Designing a minibinder against IscR

The target is the iron-sulfur cluster regulator IscR from Clostridia.

Target sequence: MKFSTRSRYGLRFMVDLAVNYDYFKPVPLNEIAERQELSEGYLEQLVTIMRKEGLIRSIRGAKGGYMLAKSPEEITAGDVIRCLEGPLKTTDCVMEDCPEPCGRAEICVTRTLWENIRKATASILDNTTLKDLYLQAEQIKEARKPIIYDI

Starting binder sequence: PSMIDLMKLFAREFRAYQRENPDLSQEEVIQFMKDFAARNVSSPEEQEEVAENARVIYVAFPNPENGEGVEGLSLEELEEKTDEYMREYMKENQ

This is the structural model for those sequences.
Amino acid sequence: MKFSTRSRYGLRFMVDLAVNYDYFKPVPLNEIAERQELSEGYLEQLVTIMRKEGLIRSIRGAKGGYMLAKSPEEITAGDVIRCLEGPLKTTDCVMEDCPEPCGRAEICVTRTLWENIRKATASILDNTTLKDLYLQAEQIKEARKPIIYDI
Amino acid sequence: PSMIDLMKLFAREFRAYQRENPDLSQEEVIQFMKDFAARNVSSPEEQEEVAENARVIYVAFPNPENGEGVEGLSLEELEEKTDEYMREYMKENQ
Repeated sequence: MKFSTRSRYGLRFMVDLAVNYDYFKPVPLNEIAERQELSEGYLEQLVTIMRKEGLIRSIRGAKGGYMLAKSPEEITAGDVIRCLEGPLKTTDCVMEDCPEPCGRAEICVTRTLWENIRKATASILDNTTLKDLYLQAEQIKEARKPIIYDI
Repeated sequence: PSMIDLMKLFAREFRAYQRENPDLSQEEVIQFMKDFAARNVSSPEEQEEVAENARVIYVAFPNPENGEGVEGLSLEELEEKTDEYMREYMKENQ
């Protein structure tokens, strides 16, 4: 299973907003574009989709920008990916279109494998919140700090 | 009451509260929004919606310590600004 560039950058974008949600801070698009090293035009495409689907809000004003529509604890990675990609799939249903009798037992076994992988993937994505992701990012930063032997 | 009416009331009540409590923490602001929702609507679903719209107003209208806020506005101007903002916000986001 491959997740597109849209899913990867969409999740990074949403985690960036999640960091600022608890501080009541909308994030201007250009600031996210700089931090994520993405073009504003690319992010505008993602924003259009995510705002339409109700994951983010546009805030007008001098201190405006974008903000999560609800708490980062209430938005999962699965929500973001389905918003940007549609329903989860492991493979195209090529095996489901195969009518051969000898291949049906193998197709059924293979289809069961792909279904189980899809279910496991969905479970991981649906049990991972935006809050979980940004807390994990903070733990990685903490683990990379040099050990200081000062008194 | 409509959501716009509730947000006009929120803006007025929060400004009064902030004037009486100049060093509010973010936890205290969150609690005020929850208390406001609970005393104005009864269903938990409506309370959540009211609290989220109150958050939008709070973010949009910075307090006086953060520059141009709503501190110098009359109550009528505050309500008019809130009404206009909410109508455009709902058009763009809901």

All structures and binding effects described here are computed predictions; nothing has been measured.

The first variant makes two swaps in the binder, Glu48His in helix 3 and Glu88Trp in helix 4, and predicted binding is essentially unchanged. His48 removes a negative charge near target Glu74, while Trp88 gives up a salt bridge with target Arg60 and lies against that residue and Ile59. Binder Gln26 also loses touch with target Tyr23. Gains and losses may cancel, and the starting design remains the current lead.

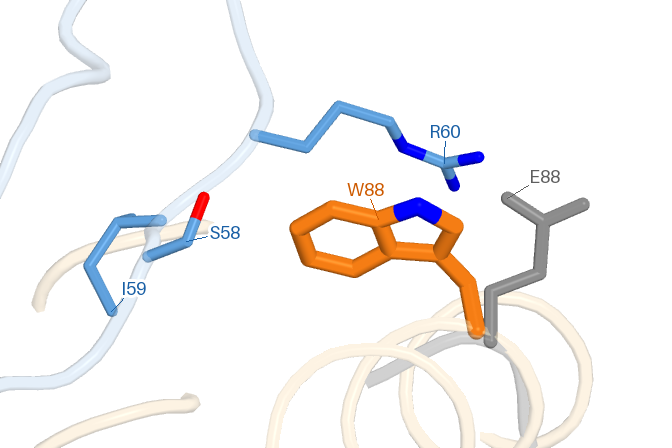
Glu88Trp, with the old side chain in gray, the new one in orange, and target Ser58, Ile59 and Arg60 in blue. In every panel, a dashed line is a polar contact in that particular model; the text counts only contacts that most of the models share.

Arg55Leu with Asn93Ser ranks lower. In the current lead, Arg55 on helix 3 hydrogen-bonds to target Tyr21 and rests against Tyr21, Phe24 and Met67, while binder Asn93 bonds to the backbone of target Ser58. Leucine cannot make a side-chain hydrogen bond and serine has less reach, so either could be responsible, but the model cannot place this variant reliably.

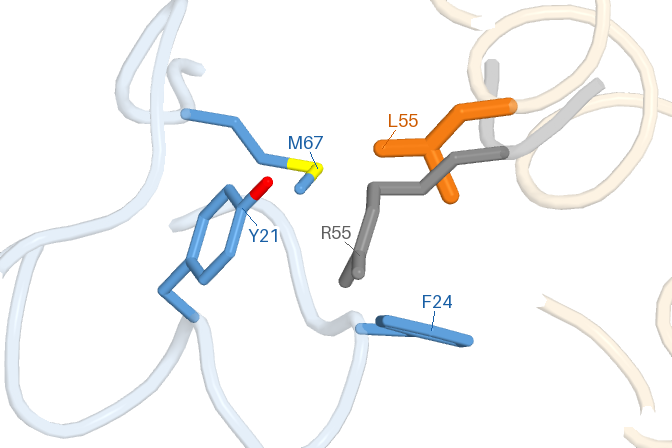
Arg55Leu beside target Tyr21, Phe24 and Met67.

Val59Phe and Tyr89His together reduce predicted binding. Binder Val59, on helix 3, sits against target Phe24 and Pro26, and binder Tyr89, on helix 4, against target Arg57. A phenyl ring may be too bulky for the valine's place, though there is no dependable pose to show it.

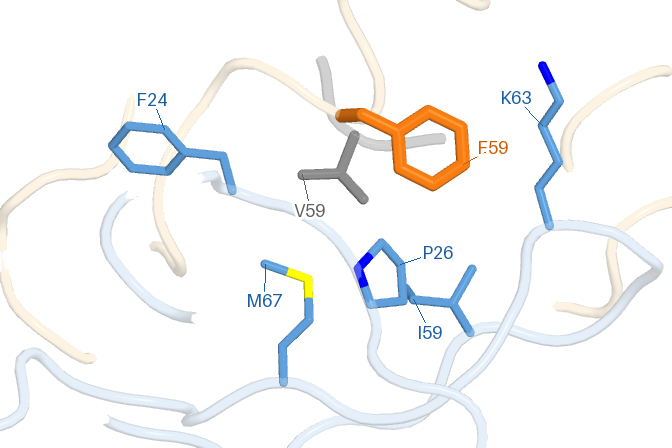
Val59Phe among target Phe24, Pro26, Ile59 and Met67.

The variant carrying Asn66Leu and Tyr89Met is predicted to bind worse. Asn66, in a binder loop, has no consistent target partner at this stage, whereas methionine replaces the ring lying against target Arg57. It may be a poor partner for that charged group, but the docking is uncertain and the swaps cannot be separated.

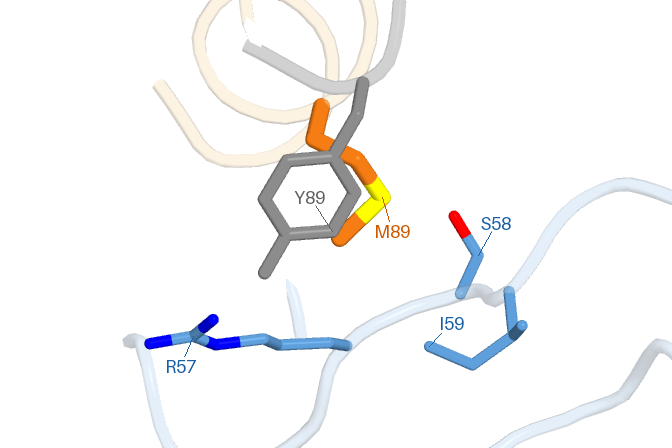
Tyr89Met near target Arg57, Ser58 and Ile59.

With Val59Ile and Tyr85Gln, the design is less likely to bind, by the model. Isoleucine adds a carbon where valine meets target Phe24 and Pro26, and glutamine replaces a helix 4 tyrosine that hydrogen-bonds to the backbone of target Arg60. The shorter side chain might miss that bond, although the new geometry is unresolved.

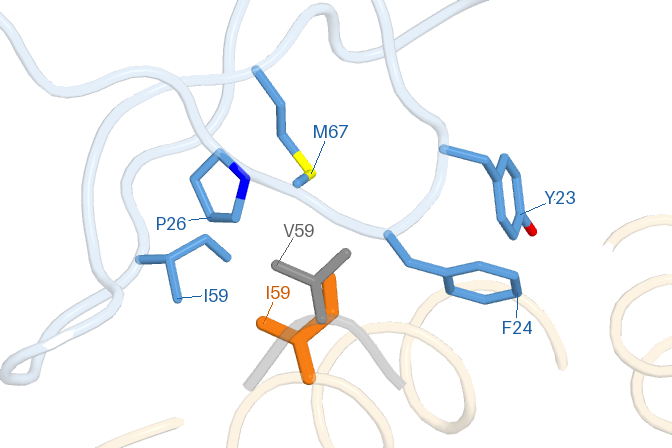
Val59Ile with target Phe24, Pro26, Ile59 and Met67.

Gln26Glu and Val29Ile, both in helix 2, improve predicted binding. Binder residue 26 shifts from target Tyr23 to Phe24, despite putting a like charge near target Asp22, and the larger Ile29 keeps valine's contact with Phe24. Binder Ile30 and Arg55 now lean on target Tyr23, with Arg55 bonding to its backbone and no longer packing against target Tyr21. A closer fit around the two aromatic rings plausibly explains the gain, and this variant becomes the current lead.

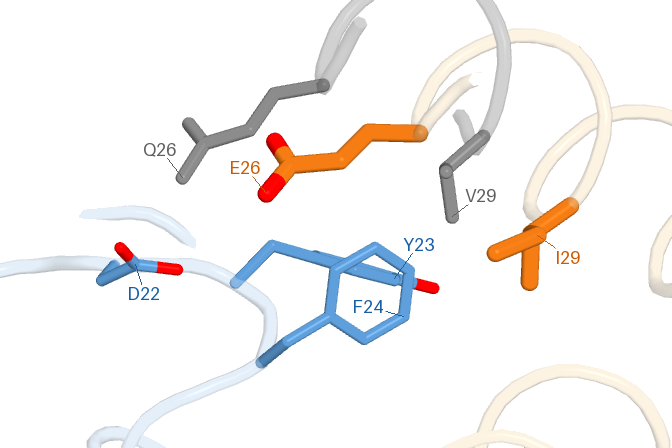
Gln26Glu and Val29Ile beside target Asp22, Tyr23 and Phe24.

Adding Ile29Gln and Glu92Met gives a variant that ranks lower. Glutamine puts a polar amide where isoleucine touches target Phe24. Binder Glu92, on helix 4, bonds through its backbone to target Arg51 and lies against Arg60, so methionine removes an acid from basic surroundings. Both look unfavorable, but the model offers no trustworthy complex to check.

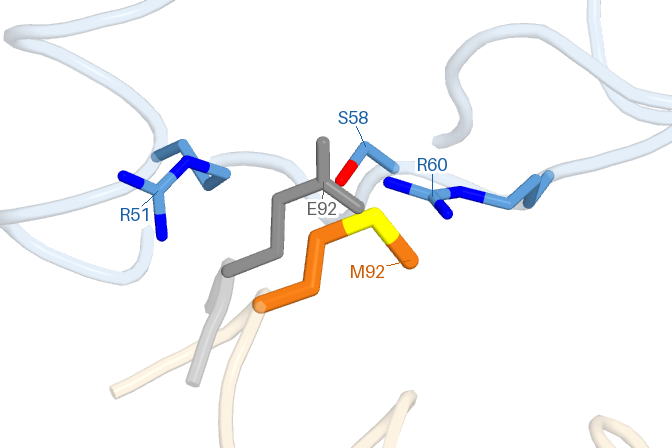
Glu92Met near target Arg51, Ser58 and Arg60.

Predicted binding is sharply reduced by Val59Lys with Glu92Gln. The binder finds no clear placement, so the explanation is inferred from the current lead: lysine would bring a charge against nonpolar target Phe24 and Pro26, while glutamine would neutralize the acid beside target Arg60.

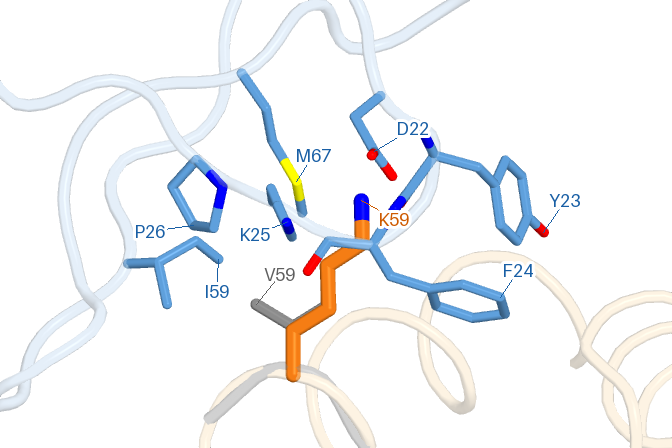
Val59Lys laid onto the earlier design's pose, with target Phe24, Pro26, Ile59 and Met67.

Ala51Ile with Tyr89Glu ranks far higher. Ile51, on helix 3, only grazes target Tyr23. Binder Tyr89, which by now hydrogen-bonds to target Arg57, gives way to a glutamate that forms salt bridges with both Arg57 and Arg60. Binder Glu52, Asn53 and Val56 also gain contacts with Arg57, although Asn93 loses its bond to target Ser58. Matching this basic stretch with an acid is the likeliest explanation, but neither swap is tested alone. Both pass into the current lead.

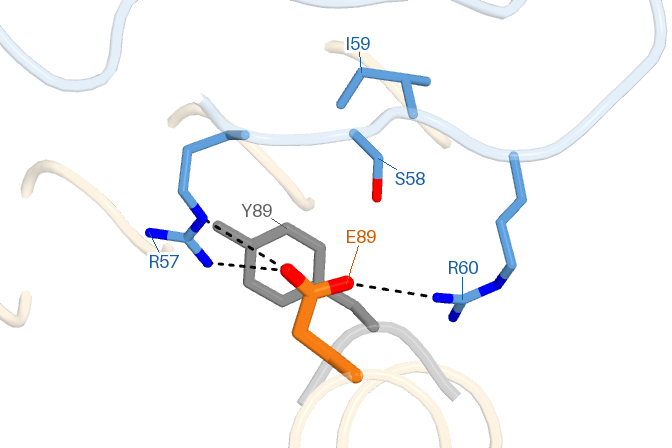
Tyr89Glu alongside target Arg57, Ser58, Ile59 and Arg60.

The variant with Val56Gln and Tyr85Glu is predicted to bind much worse. Val56, on helix 3, nestles against target Arg57 and Ile59, and binder Tyr85 holds target Arg60 through packing and hydrogen bonds. No reliable pose emerges, but another acid near the arginines apparently cannot make up for replacing these side chains.

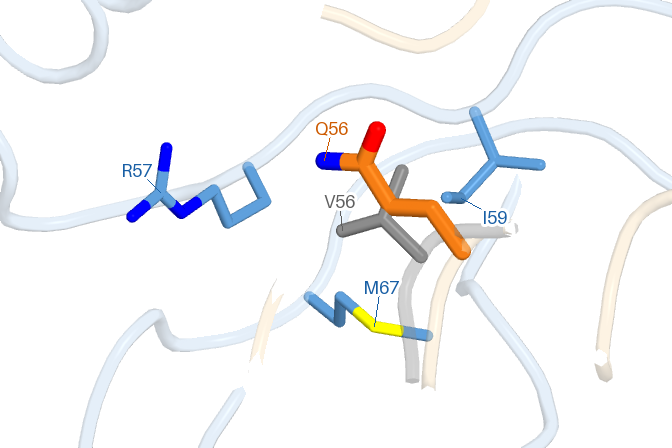
Val56Gln facing target Arg57, Ile59 and Met67.

Glu26Gln, a reversion, combined with Tyr58Arg in helix 3 reduces predicted binding. Both positions still touch target Phe24, and the like charge near target Asp22 is gone. Elsewhere, binder Met33 gains target Tyr23, while binder Glu92 loses its backbone bond to target Arg51. Tyrosine may suit the Phe24 ring better than arginine does, but the contacts give no clear answer.

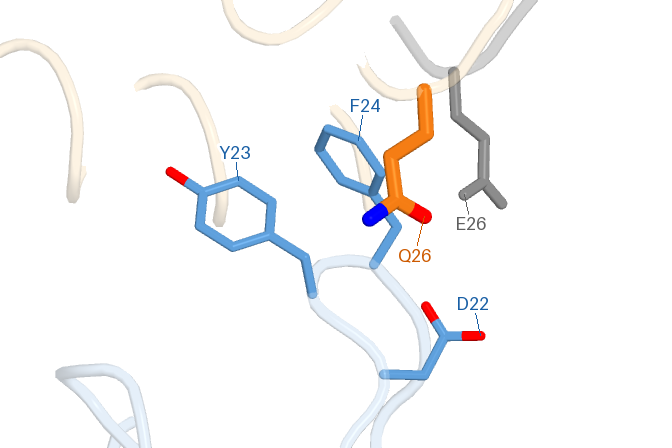
Glu26Gln next to target Asp22, Tyr23 and Phe24.

Glu52Ser and Arg55Tyr make the design far less likely to bind, by the model. Serine removes the helix 3 salt bridge to target Arg57. Binder Arg55 hydrogen-bonds to the backbones of target Tyr23 and Leu68 while lying against Tyr23, Phe24 and Met67, a double role that a rigid tyrosine probably cannot fill. Where the new side chains sit is uncertain.

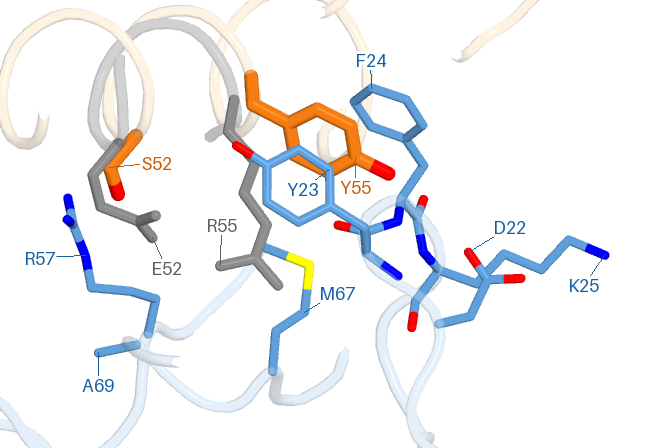
Arg55Tyr and Glu52Ser laid onto the earlier design's pose, with target Tyr23, Phe24, Arg57 and Met67.

Arg55Leu, now paired with Gln94Thr, ranks far lower. The binder's terminal Gln94 only brushes target Lys52, so suspicion falls on the loss of Arg55 and its hydrogen bonds to the target backbone. That fits the other swaps at position 55, though this complex is also too uncertain to inspect.

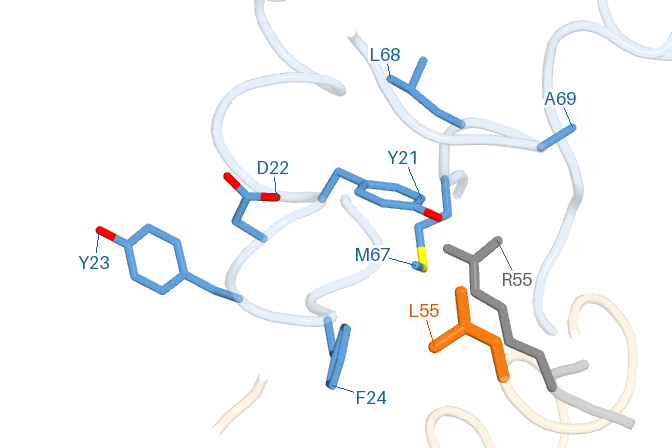
Arg55Leu among target Tyr23, Phe24, Met67 and Leu68.

With Thr82Val and Met90Glu in helix 4, predicted binding is improved. Neither position makes a lasting target contact before or after, but binder Asn63 gains a hydrogen bond to the backbone of target Phe24. The effect may be indirect, through the binder's own packing or charge; the contacts do not establish how. This variant becomes the current lead.

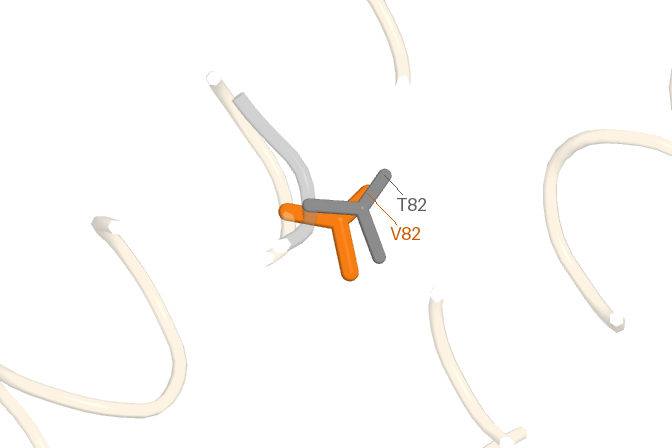
Thr82Val, with no target residue close enough to be drawn.

Asn66Thr with Arg87Glu is predicted to bind much worse. In the current lead, loop residue Asn66 hydrogen-bonds to the backbone of target Phe24 and rests on Pro26. Threonine loses both contacts here and merely skims target Lys63. Binder position 87, on helix 4, has no regular target partner either way, though its charge reversal could matter indirectly.

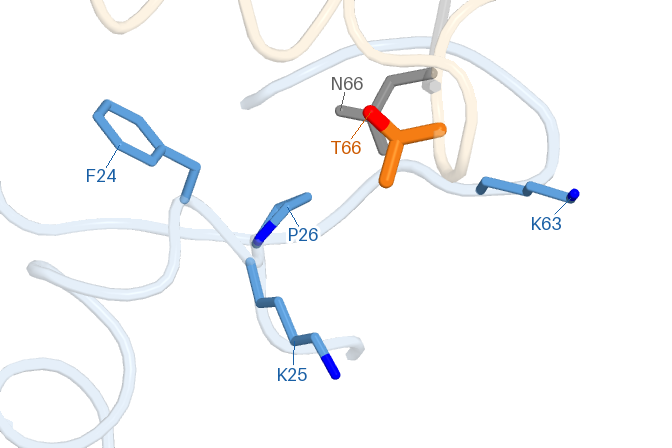
Asn66Thr near target Phe24, Lys25, Pro26 and Lys63.

Combining Val59Ile with Asn66Thr greatly reduces predicted binding. The new isoleucine keeps valine's contacts with target Phe24, Pro26, Ile59 and Met67, but binder Thr66 has no stable hold. Binder Asn63 loses its bond to target Phe24, and binder Glu52 its packing against target Arg57. The extra bulk may nudge the neighboring loop away, although the swaps are not isolated.

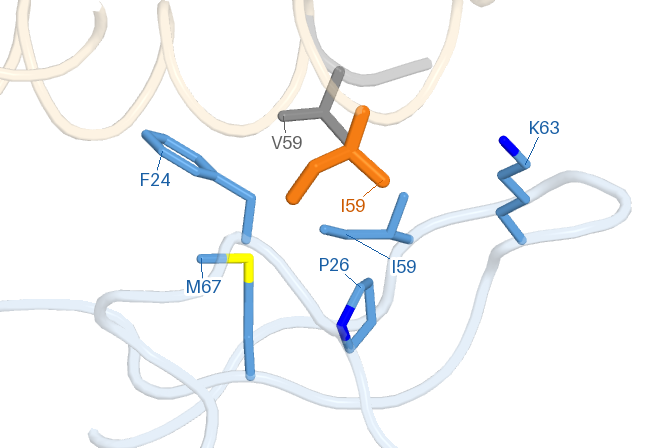
Val59Ile amid target Phe24, Pro26, Ile59 and Met67.

Pro62Phe with Asn66Thr ranks higher. Position 62, at the end of helix 3, has no persistent target contact as either residue. Thr66 lacks asparagine's hydrogen bond but now settles against target Lys25 and Pro26, and binder Glu65 gains a salt bridge with Lys25. Replacing the constrained proline may let the loop rearrange, which would explain why the same threonine fares so differently here. Both swaps are kept.

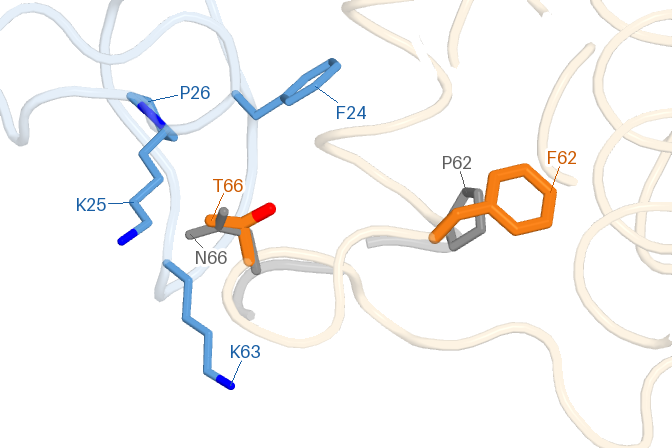
Asn66Thr and Pro62Phe with target Phe24, Lys25, Pro26 and Lys63.

This variant is the best overall and ranks far higher than the start, with a confidently modelled interface. It carries Gln26Glu, Val29Ile, Ala51Ile, Pro62Phe, Asn66Thr, Thr82Val, Tyr89Glu and Met90Glu.

Final binder sequence: PSMIDLMKLFAREFRAYQRENPDLSEEEIIQFMKDFAARNVSSPEEQEEVIENARVIYVAFFNPETGEGVEGLSLEELEEKVDEYMREEEKENQ

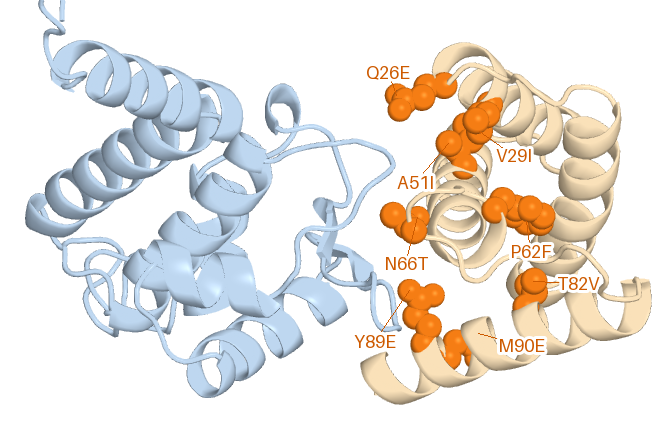
The final complex, with the target in pale blue, the binder in pale orange, and side chains that differ from the start as orange spheres.

The predictions favor a largely nonpolar cradle for target Tyr23 and Phe24, built from binder Ile29, Ile30, Met33 and Tyr58, with Glu26 at its edge. Beside it, they favor compact valines at binder positions 56 and 59 against the patch formed by target Pro26, Ile59 and Met67, and an arginine at 55 that can both pack and donate hydrogen bonds to the target backbone.

Around target Arg51, Arg57 and Arg60, they favor acids at binder positions 52, 89 and 92, with tyrosine retained at 85. The binder loop at positions 63 to 66 does best when it stays against target Phe24, Lys25 and Pro26, and threonine at 66 is favored only alongside Pro62Phe.

The changes to avoid are replacing Arg55 or Tyr85, enlarging or charging position 59, putting polar side chains at 29 or 56, and removing the acids at 52 or 92. Because every variant carries a pair of swaps, these preferences for single positions remain inferences.